Mutational analysis of a nanobody against an Armillaria tetratricopeptide repeat protein

The target is a tetratricopeptide repeat-domain-containing protein from Armillaria, possibly a single domain of it: MENIIINEQFRMAFYFNGDWQRAEYMQYKVLETYKDKFEKNHPKILDALSYLASIYWNQGRWKEAEELQLQVLELRNKVLGEEHPDTLTAMANLTCTYQNQGRWKEAEEVGTASLGIAEQSVRRRTS

The starting nanobody, numbered sequentially along the chain, is: QVQLQESGGGLVQAGGSLRLSCAASGNPFSRLAMGWYRQAPGKEREFVAAIIGNSITYYADSVKGRFTISRDNAKNTVYLQMNSLKPEDTAVYYCASGFGDYWGQGTQVTVSS

Predicted complex (target, then binder):
Amino acid sequence: MENIIINEQFRMAFYFNGDWQRAEYMQYKVLETYKDKFEKNHPKILDALSYLASIYWNQGRWKEAEELQLQVLELRNKVLGEEHPDTLTAMANLTCTYQNQGRWKEAEEVGTASLGIAEQSVRRRTS
Amino acid sequence: QVQLQESGGGLVQAGGSLRLSCAASGNPFSRLAMGWYRQAPGKEREFVAAIIGNSITYYADSVKGRFTISRDNAKNTVYLQMNSLKPEDTAVYYCASGFGDYWGQGTQVTVSS
């Protein structure tokens, strides 16, 4: 646990400095540790996969980002439900990946769906 | 973690304009989707507008054509340009990210007739 916190701190430092290769290396160590401690669908593993996808995204590795983002979206939908903010965040991340691949129709479909769900979810919380 | 700070609210005459700003910091993947919500006294909080990236926008019917959401990623700031303001637009306006995981403190907008 102690080493995982340090590895996450280094991952974030490299990430914010644009050192995507070192951020990726640290993120693999984080993911490896979480896979030893938690089962496949655990939220921490899904979060770790999402961070790896964001590192791929910043490296311009759109296809690799998309593959992880689709996996995260599917599993979060099953575990947390489609209205959960983390599930909707996965949809927004995928939207941005589709945009960078020039897949404008798919980006609009996924992005608009996530925002429509978010609108309905806010109304339910306040009523 | 995401931190949000709204500004630009105030008193304006009906028909006037205001531009709200929301400065955001923290995890950039929790800030890809940003939105504006509002709450008038005694009423439910309601969705106003949202944006993903720089181009996917969504507006409540009551503000469509009058309000424009935009963002400047270099400044980590989201804007709400509010034109043709009506007394019914009077509310506290909140910036939100992460689909409601994170909220600002709100900024008051008052539209006088």

All structures and binding outcomes described here are computational predictions, and none comes from an assay.

The first variant, p.Asn27Lys, alters a binder CDR1 residue that only grazes target Tyr51. On a first assessment, it is predicted to hurt binding. The variant cannot be placed reliably on the target, which so marginal a contact does not explain. Asn27 stays.

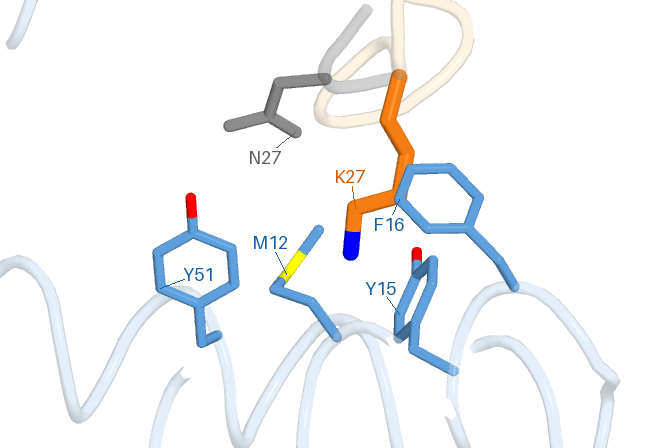
p.Asn27Lys overlaid on the parent's pose, with the old side chain in gray, the new in orange, and target Met12, Tyr15, Phe16 and Tyr51 in blue. Only one of the repeated predictions is pictured each time, with dashes for its possible hydrogen bonds; the text counts only contacts that most of the models share.

In p.Leu32Asn+p.Gly98Phe, the binder exchanges a CDR1 leucine resting on target Asn93 and Cys96, and a CDR3 glycine at the fringe of target Pro85 and Thr89. The predicted outcome for target engagement is a loss. No dependable pose emerges. A ring may not fit in place of glycine, but the two effects cannot be separated here, and neither mutation is kept.

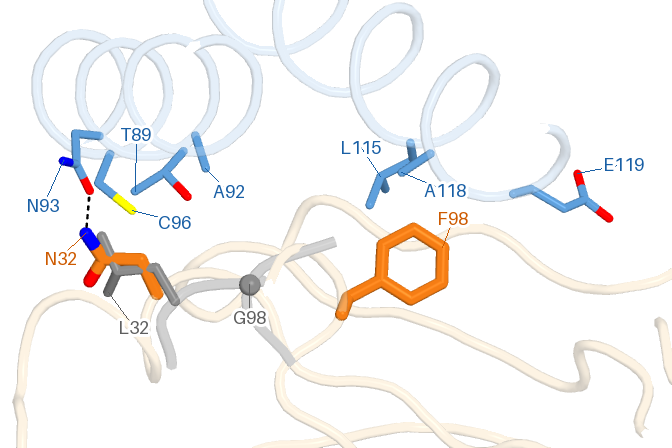
p.Leu32Asn+p.Gly98Phe, with target Thr89, Ala92, Asn93 and Cys96.

The mutation p.Ser55Tyr replaces a CDR2 serine hydrogen-bonded to target Gln99. It is best read as a loss for predicted binding. The tyrosine lies against target Trp104, but the hydrogen bond disappears, as does the packing of binder Arg45 on target Thr126. The aromatic contact apparently fails to compensate, and Ser55 stays.

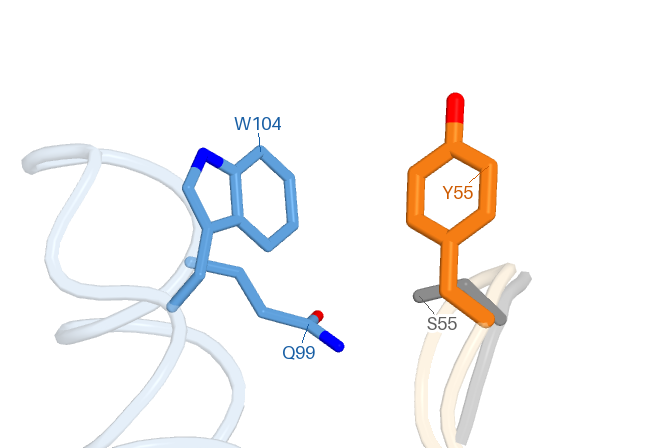
p.Ser55Tyr, with target Gln99 and Trp104.

In CDR3, p.Asp101Thr replaces an aspartate that sits against target Pro85, close to the like charge of target Asp86. Relative to the parent sequence, it makes the predicted interaction much stronger. Thr101 hardly reaches Pro85, and the binder's Arg45 contact is again lost, so the gain probably comes from relieving repulsion. This variant becomes the parent sequence.

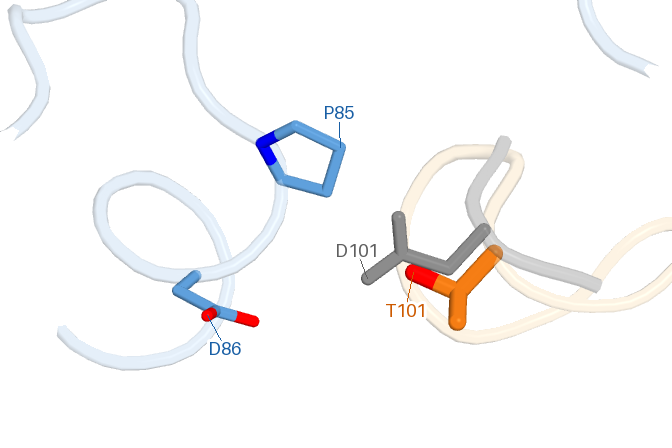
p.Asp101Thr, with target Pro85 and Asp86.

The mutation p.Ser30Arg alters a CDR1 serine with no consistent target contact. The model expects binding to hold at about the same level. Arg30 forms salt bridges with target Asp47 and Asp86 but also approaches target Arg76, so attraction and repulsion may cancel. The parent sequence is unchanged.

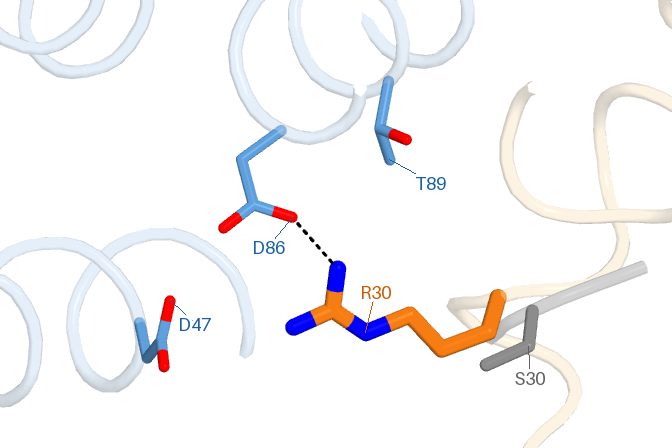
p.Ser30Arg, with target Asp47, Asp86 and Thr89.

The variant p.Ala50Pro+p.Tyr58Glu changes two CDR2 residues that contact target Leu115. The tyrosine also covers target Thr112, Gly116 and Glu119, hydrogen-bonding to the last. At first pass, the pair appears to hurt predicted binding severely. Its placement is uncertain. Proline could distort the binder's strand and glutamate could repel Glu119, and both are discarded.

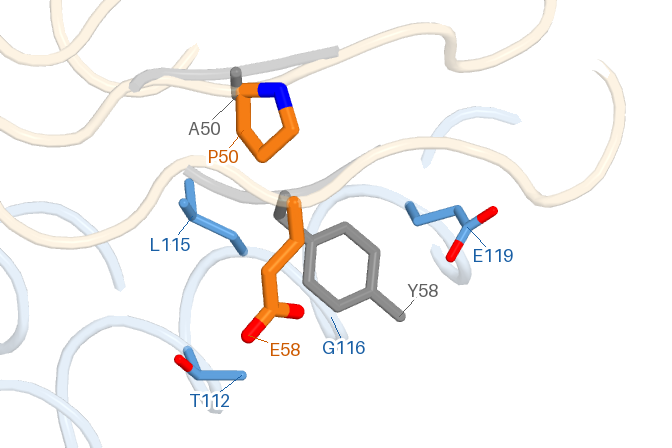
p.Ala50Pro+p.Tyr58Glu overlaid on the parent's pose, with target Thr112, Leu115, Gly116 and Glu119.

In p.Ile52Gln+p.Phe99Tyr, the CDR2 isoleucine being replaced packs against target Ala92, Thr95, Gly111 and Leu115, and the CDR3 phenylalanine against target Pro85, Leu88, Thr89, Ala92, Ser114, Leu115 and Ala118. The computed outcome for engagement is a large loss. No reliable complex is obtained. Both mutations add polarity to a largely nonpolar patch, although their separate costs are unknown, and neither is retained.

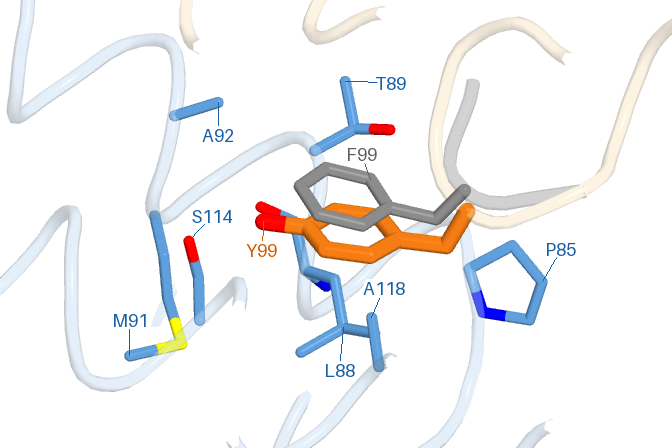
The p.Phe99Tyr site of this variant overlaid on the parent's pose, with target Pro85, Leu88, Thr89, Ala92, Ser114 and Ala118.

The variant p.Ala33Val+p.Ile52Val enlarges a CDR1 alanine that just reaches target Ala92 and shortens the same isoleucine. This amounts to a large loss for predicted binding. The pose is again unresolved. Crowding at binder position 33 or a gap at position 52 could be responsible, and the parent sequence stands.

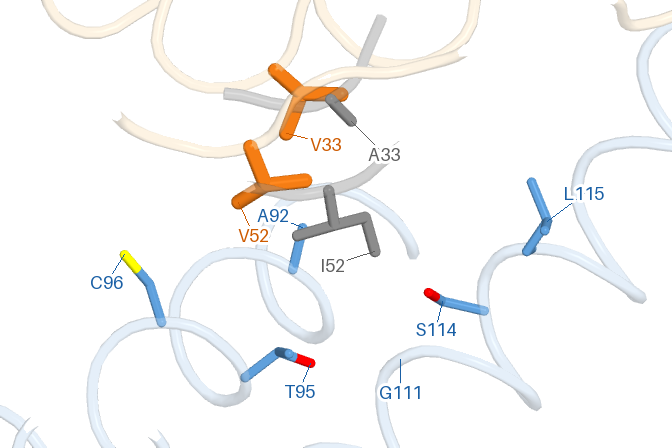
p.Ala33Val+p.Ile52Val, with target Ala92, Thr95, Cys96, Gly111 and Leu115.

In p.Leu32Phe+p.Tyr58Thr, the binder gives up the leucine on target Ala92, Asn93 and Cys96 and the tyrosine bonded to target Glu119. Compared with the parent sequence, the modelled interaction is weaker. Phe32 trades Ala92 for target Trp57, while Thr58 keeps only target Leu115. Binder Phe29, Tyr37 and Phe47 also lose contacts, suggesting a shift in seating that cannot be assigned to either mutation. Both are dropped.

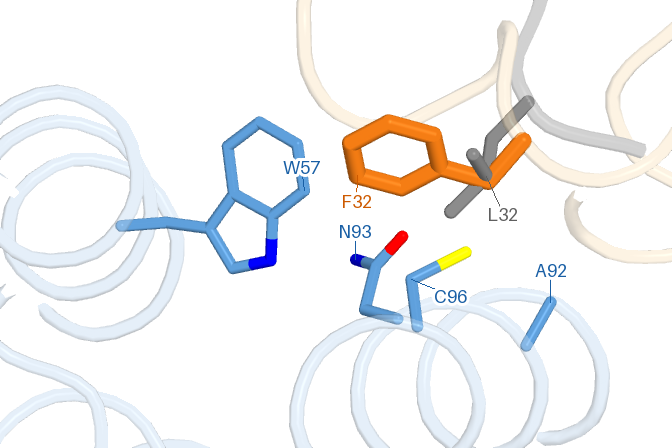
The p.Leu32Phe site of this variant, with target Trp57, Ala92, Asn93 and Cys96.

The mutation p.Ile56Ser replaces a CDR2 side chain lying on target Glu108 and Gly111. The model expects binding to fall sharply. Ser56 takes over the hydrogen bond to target Gln99 from binder Ser55, and binder Tyr58 loses its bond to target Glu119. New contacts, including a salt bridge from binder Glu44 to target Arg123, do not compensate. Nonpolar bulk probably seats this loop, and Ile56 stays.

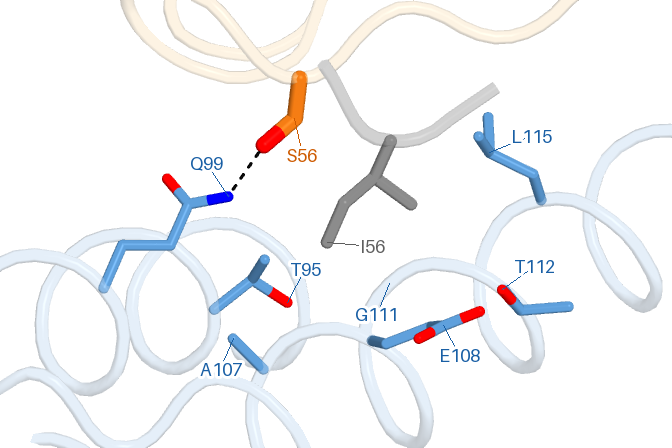
p.Ile56Ser, with target Gln99, Ala107, Glu108 and Gly111.

Introduced alone, p.Leu32Asn replaces the leucine contacting target Ala92, Asn93 and Cys96. An initial reading is that it helps predicted binding. Asn32 stays against Cys96 and hydrogen-bonds to Asn93, plausibly giving that amide a partner that leucine cannot supply. This points to p.Gly98Phe as the likelier liability in the earlier pair, although the background differed. Asn32 enters the parent sequence.

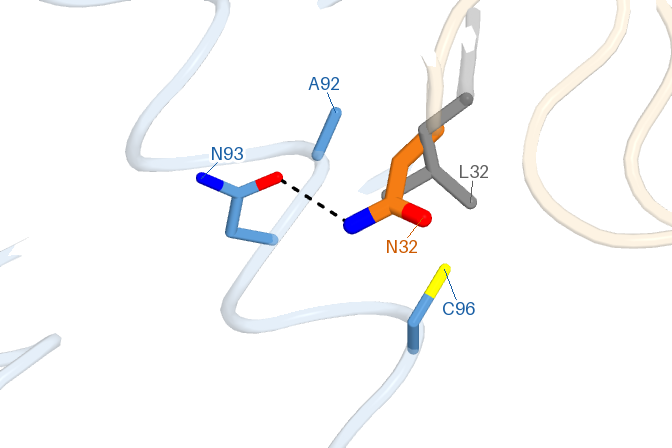
p.Leu32Asn, with target Ala92, Asn93 and Cys96.

The variant p.Gly53Tyr+p.Phe99Tyr alters a CDR2 glycine skimming target Cys96 and Gln99, along with the phenylalanine in the patch around target Leu88 and Ala118. For engagement of the target, the predicted result is a loss. Tyr53 meets target Trp57 and Cys96, while Tyr99 preserves the ring's packing and hydrogen-bonds to target Ser114 and the Leu88 backbone. Binder Asn27 gains a hydrogen bond, but Phe29 and Ile56 each lose a contact. Bulk at position 53 may disturb the loops, though this is not tested alone. Neither mutation is adopted.

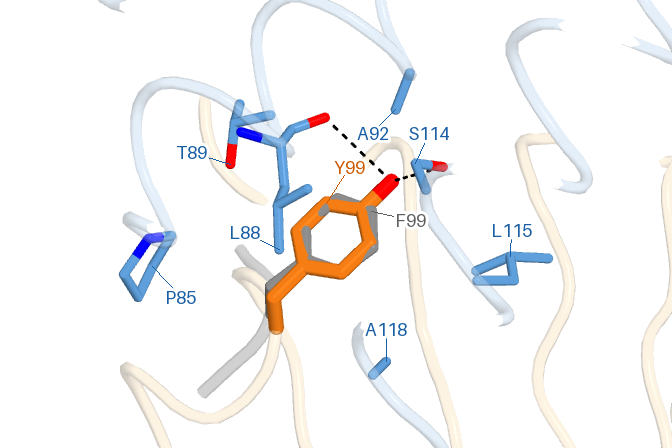
The p.Phe99Tyr site of this variant, with target Leu88, Ala92, Ser114 and Ala118.

In p.Gly98Asn+p.Thr101Asp, both original CDR3 residues lie at the margin of target Pro85, the glycine also near target Thr89 and the threonine near target Asp86. The pair represents a large loss for computed binding. Asn98 packs against Thr89, but Asp101 again faces the negative charge of Asp86. Renewed repulsion fits the earlier gain from removing it, although Asn98 may contribute. The parent sequence is retained.

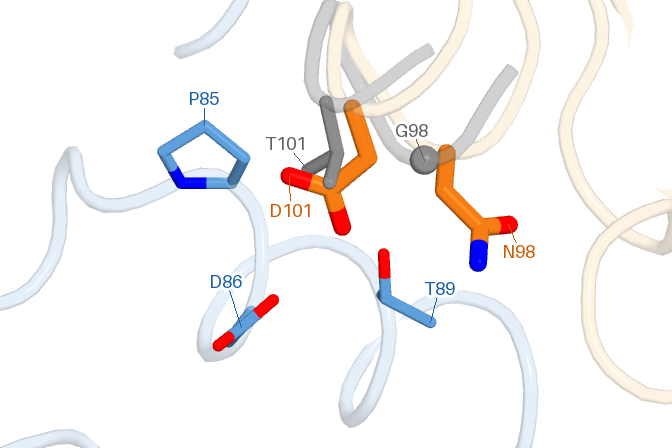
p.Gly98Asn+p.Thr101Asp, with target Pro85, Asp86 and Thr89.

The mutation p.Tyr58Val removes the binder ring spanning target Thr112, Leu115, Gly116 and Glu119. Relative to the parent sequence, the predicted interaction is neither appreciably stronger nor weaker. Val58 touches only Leu115. Binder Tyr37, Phe47 and Ala50 lose contacts, while Phe29 and Asn32 gain them. The ring and its hydrogen bond thus seem dispensable, but valine is not carried forward.

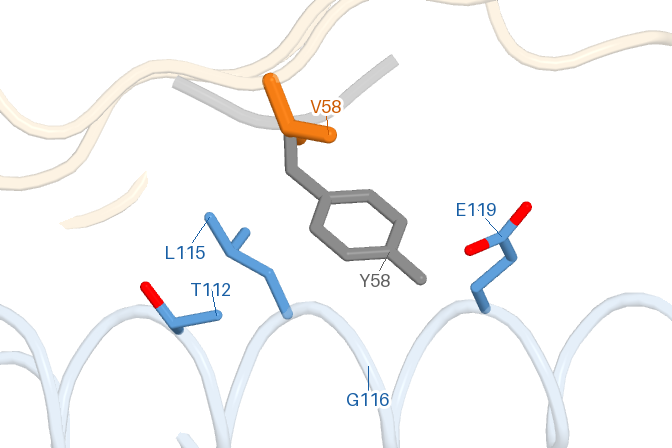
p.Tyr58Val, with target Thr112, Leu115, Gly116 and Glu119.

The mutation p.Tyr58Asp replaces the same tyrosine, with its hydrogen bond to target Glu119. Here the model expects binding to fall steeply. Asp58 places a negative charge beside Glu119, and binder positions 50, 58 and 99 all lose contact with target Leu115. Since valine is tolerated, repulsion and lost nonpolar packing are likelier causes than smaller size. Tyr58 stays.

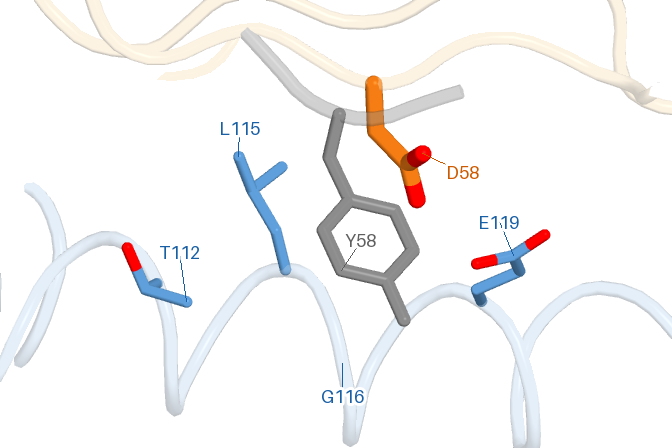
p.Tyr58Asp, with target Thr112, Leu115, Gly116 and Glu119.

The mutation p.Phe99Ser removes the CDR3 ring lodged among target Pro85, Leu88, Ala92, Leu115 and Ala118. On first inspection, it is predicted to hurt binding greatly. The binder has no trustworthy pose, probably because serine leaves this hydrophobic site unfilled. The mutation is rejected.

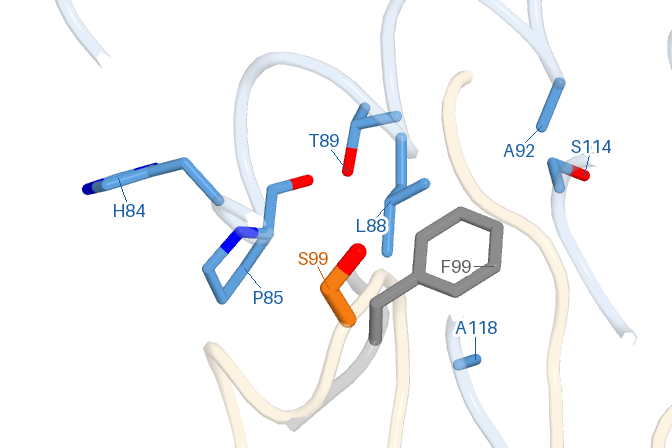
p.Phe99Ser overlaid on the parent's pose, with target Pro85, Leu88, Thr89, Ala92, Ser114 and Ala118.

The variant p.Tyr58Lys+p.Phe99Tyr changes both the binder tyrosine on target Leu115 and Glu119 and the phenylalanine beside target Leu88 and Ser114. The predicted outcome for engagement is an improvement. Lys58 packs on Leu115 and forms a salt bridge with Glu119. Tyr99 keeps the ring's contacts except Leu115 and hydrogen-bonds to Ser114 and the Leu88 backbone, while its own backbone bonds to target Arg125. Binder Phe29, Asn32 and Trp103 gain contacts too. Either mutation could account for the gain, and both enter the parent sequence.

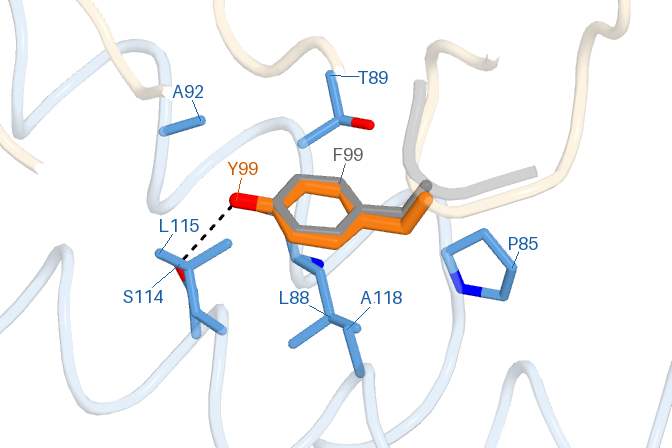
The p.Phe99Tyr site of this variant, with target Leu88, Ser114, Leu115 and Ala118.

The mutation p.Lys58Phe replaces the binder lysine that rests on target Leu115 and pairs with target Glu119. It is judged a large loss for predicted binding. Phe58 covers target Thr112, Leu115, Gly116 and Glu119, but the salt bridge is gone and binder Phe29 leaves target Asp47. A broad ring with no polar group may shield Glu119 from water without satisfying it, a cost that tyrosine and the smaller valine would avoid. Lys58 stays.

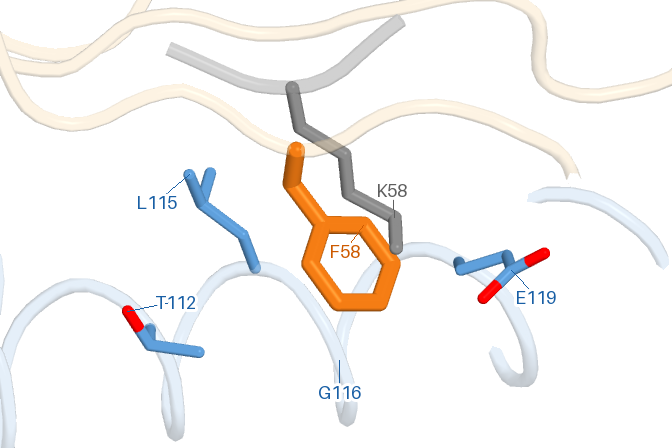
p.Lys58Phe, with target Thr112, Leu115, Gly116 and Glu119.

The best design overall carries p.Leu32Asn+p.Tyr58Lys+p.Phe99Tyr+p.Asp101Thr. It has a confidently modelled interface and is predicted to bind far better than the starting nanobody.

Its sequence is: QVQLQESGGGLVQAGGSLRLSCAASGNPFSRNAMGWYRQAPGKEREFVAAIIGNSITKYADSVKGRFTISRDNAKNTVYLQMNSLKPEDTAVYYCASGYGTYWGQGTQVTVSS

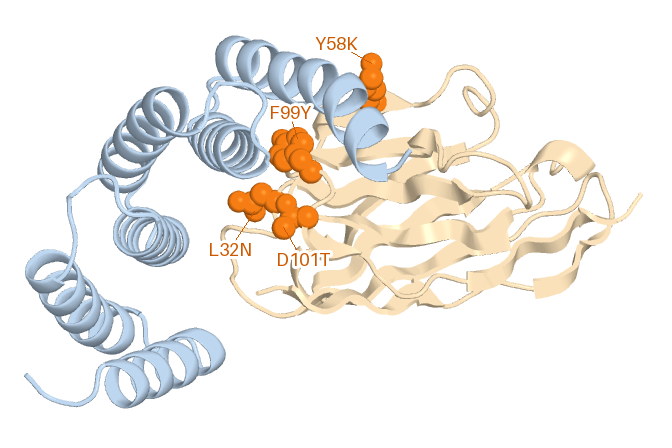
The final complex, with the target in pale blue, the binder in pale orange and the side chains that differ from the start as orange spheres.

The predictions favor a binder that covers the nonpolar faces of the target's helices and complements the polar groups around them. Binder position 99 calls for an aromatic ring near target Leu88, Ala92 and Ala118, with tyrosine adding hydrogen bonds whose separate benefit is untested. Isoleucine is favored at binder position 56, against target Gly111, and probably at position 52, which was changed only in pairs. Binder Pro28 and Phe29 extend the interface around target Tyr51, as Tyr37 and Trp103 do around target Val122, though none was varied.

Among the binder's polar positions, the predictions favor asparagine at 32 to pair with target Asn93, serine over tyrosine at 55 near target Gln99, neutral threonine at 101 beside target Asp86, and lysine at 58 to cross target Leu115 and reach Glu119. They disfavor acidic side chains at 58 and 101, phenylalanine at 58, serine at 56 or 99, lysine at 27 and, less certainly, enlargement of Gly53 or Gly98. Added contacts alone do not ensure stronger predicted binding, and the chemistry of each side chain appears to matter more than the area it covers.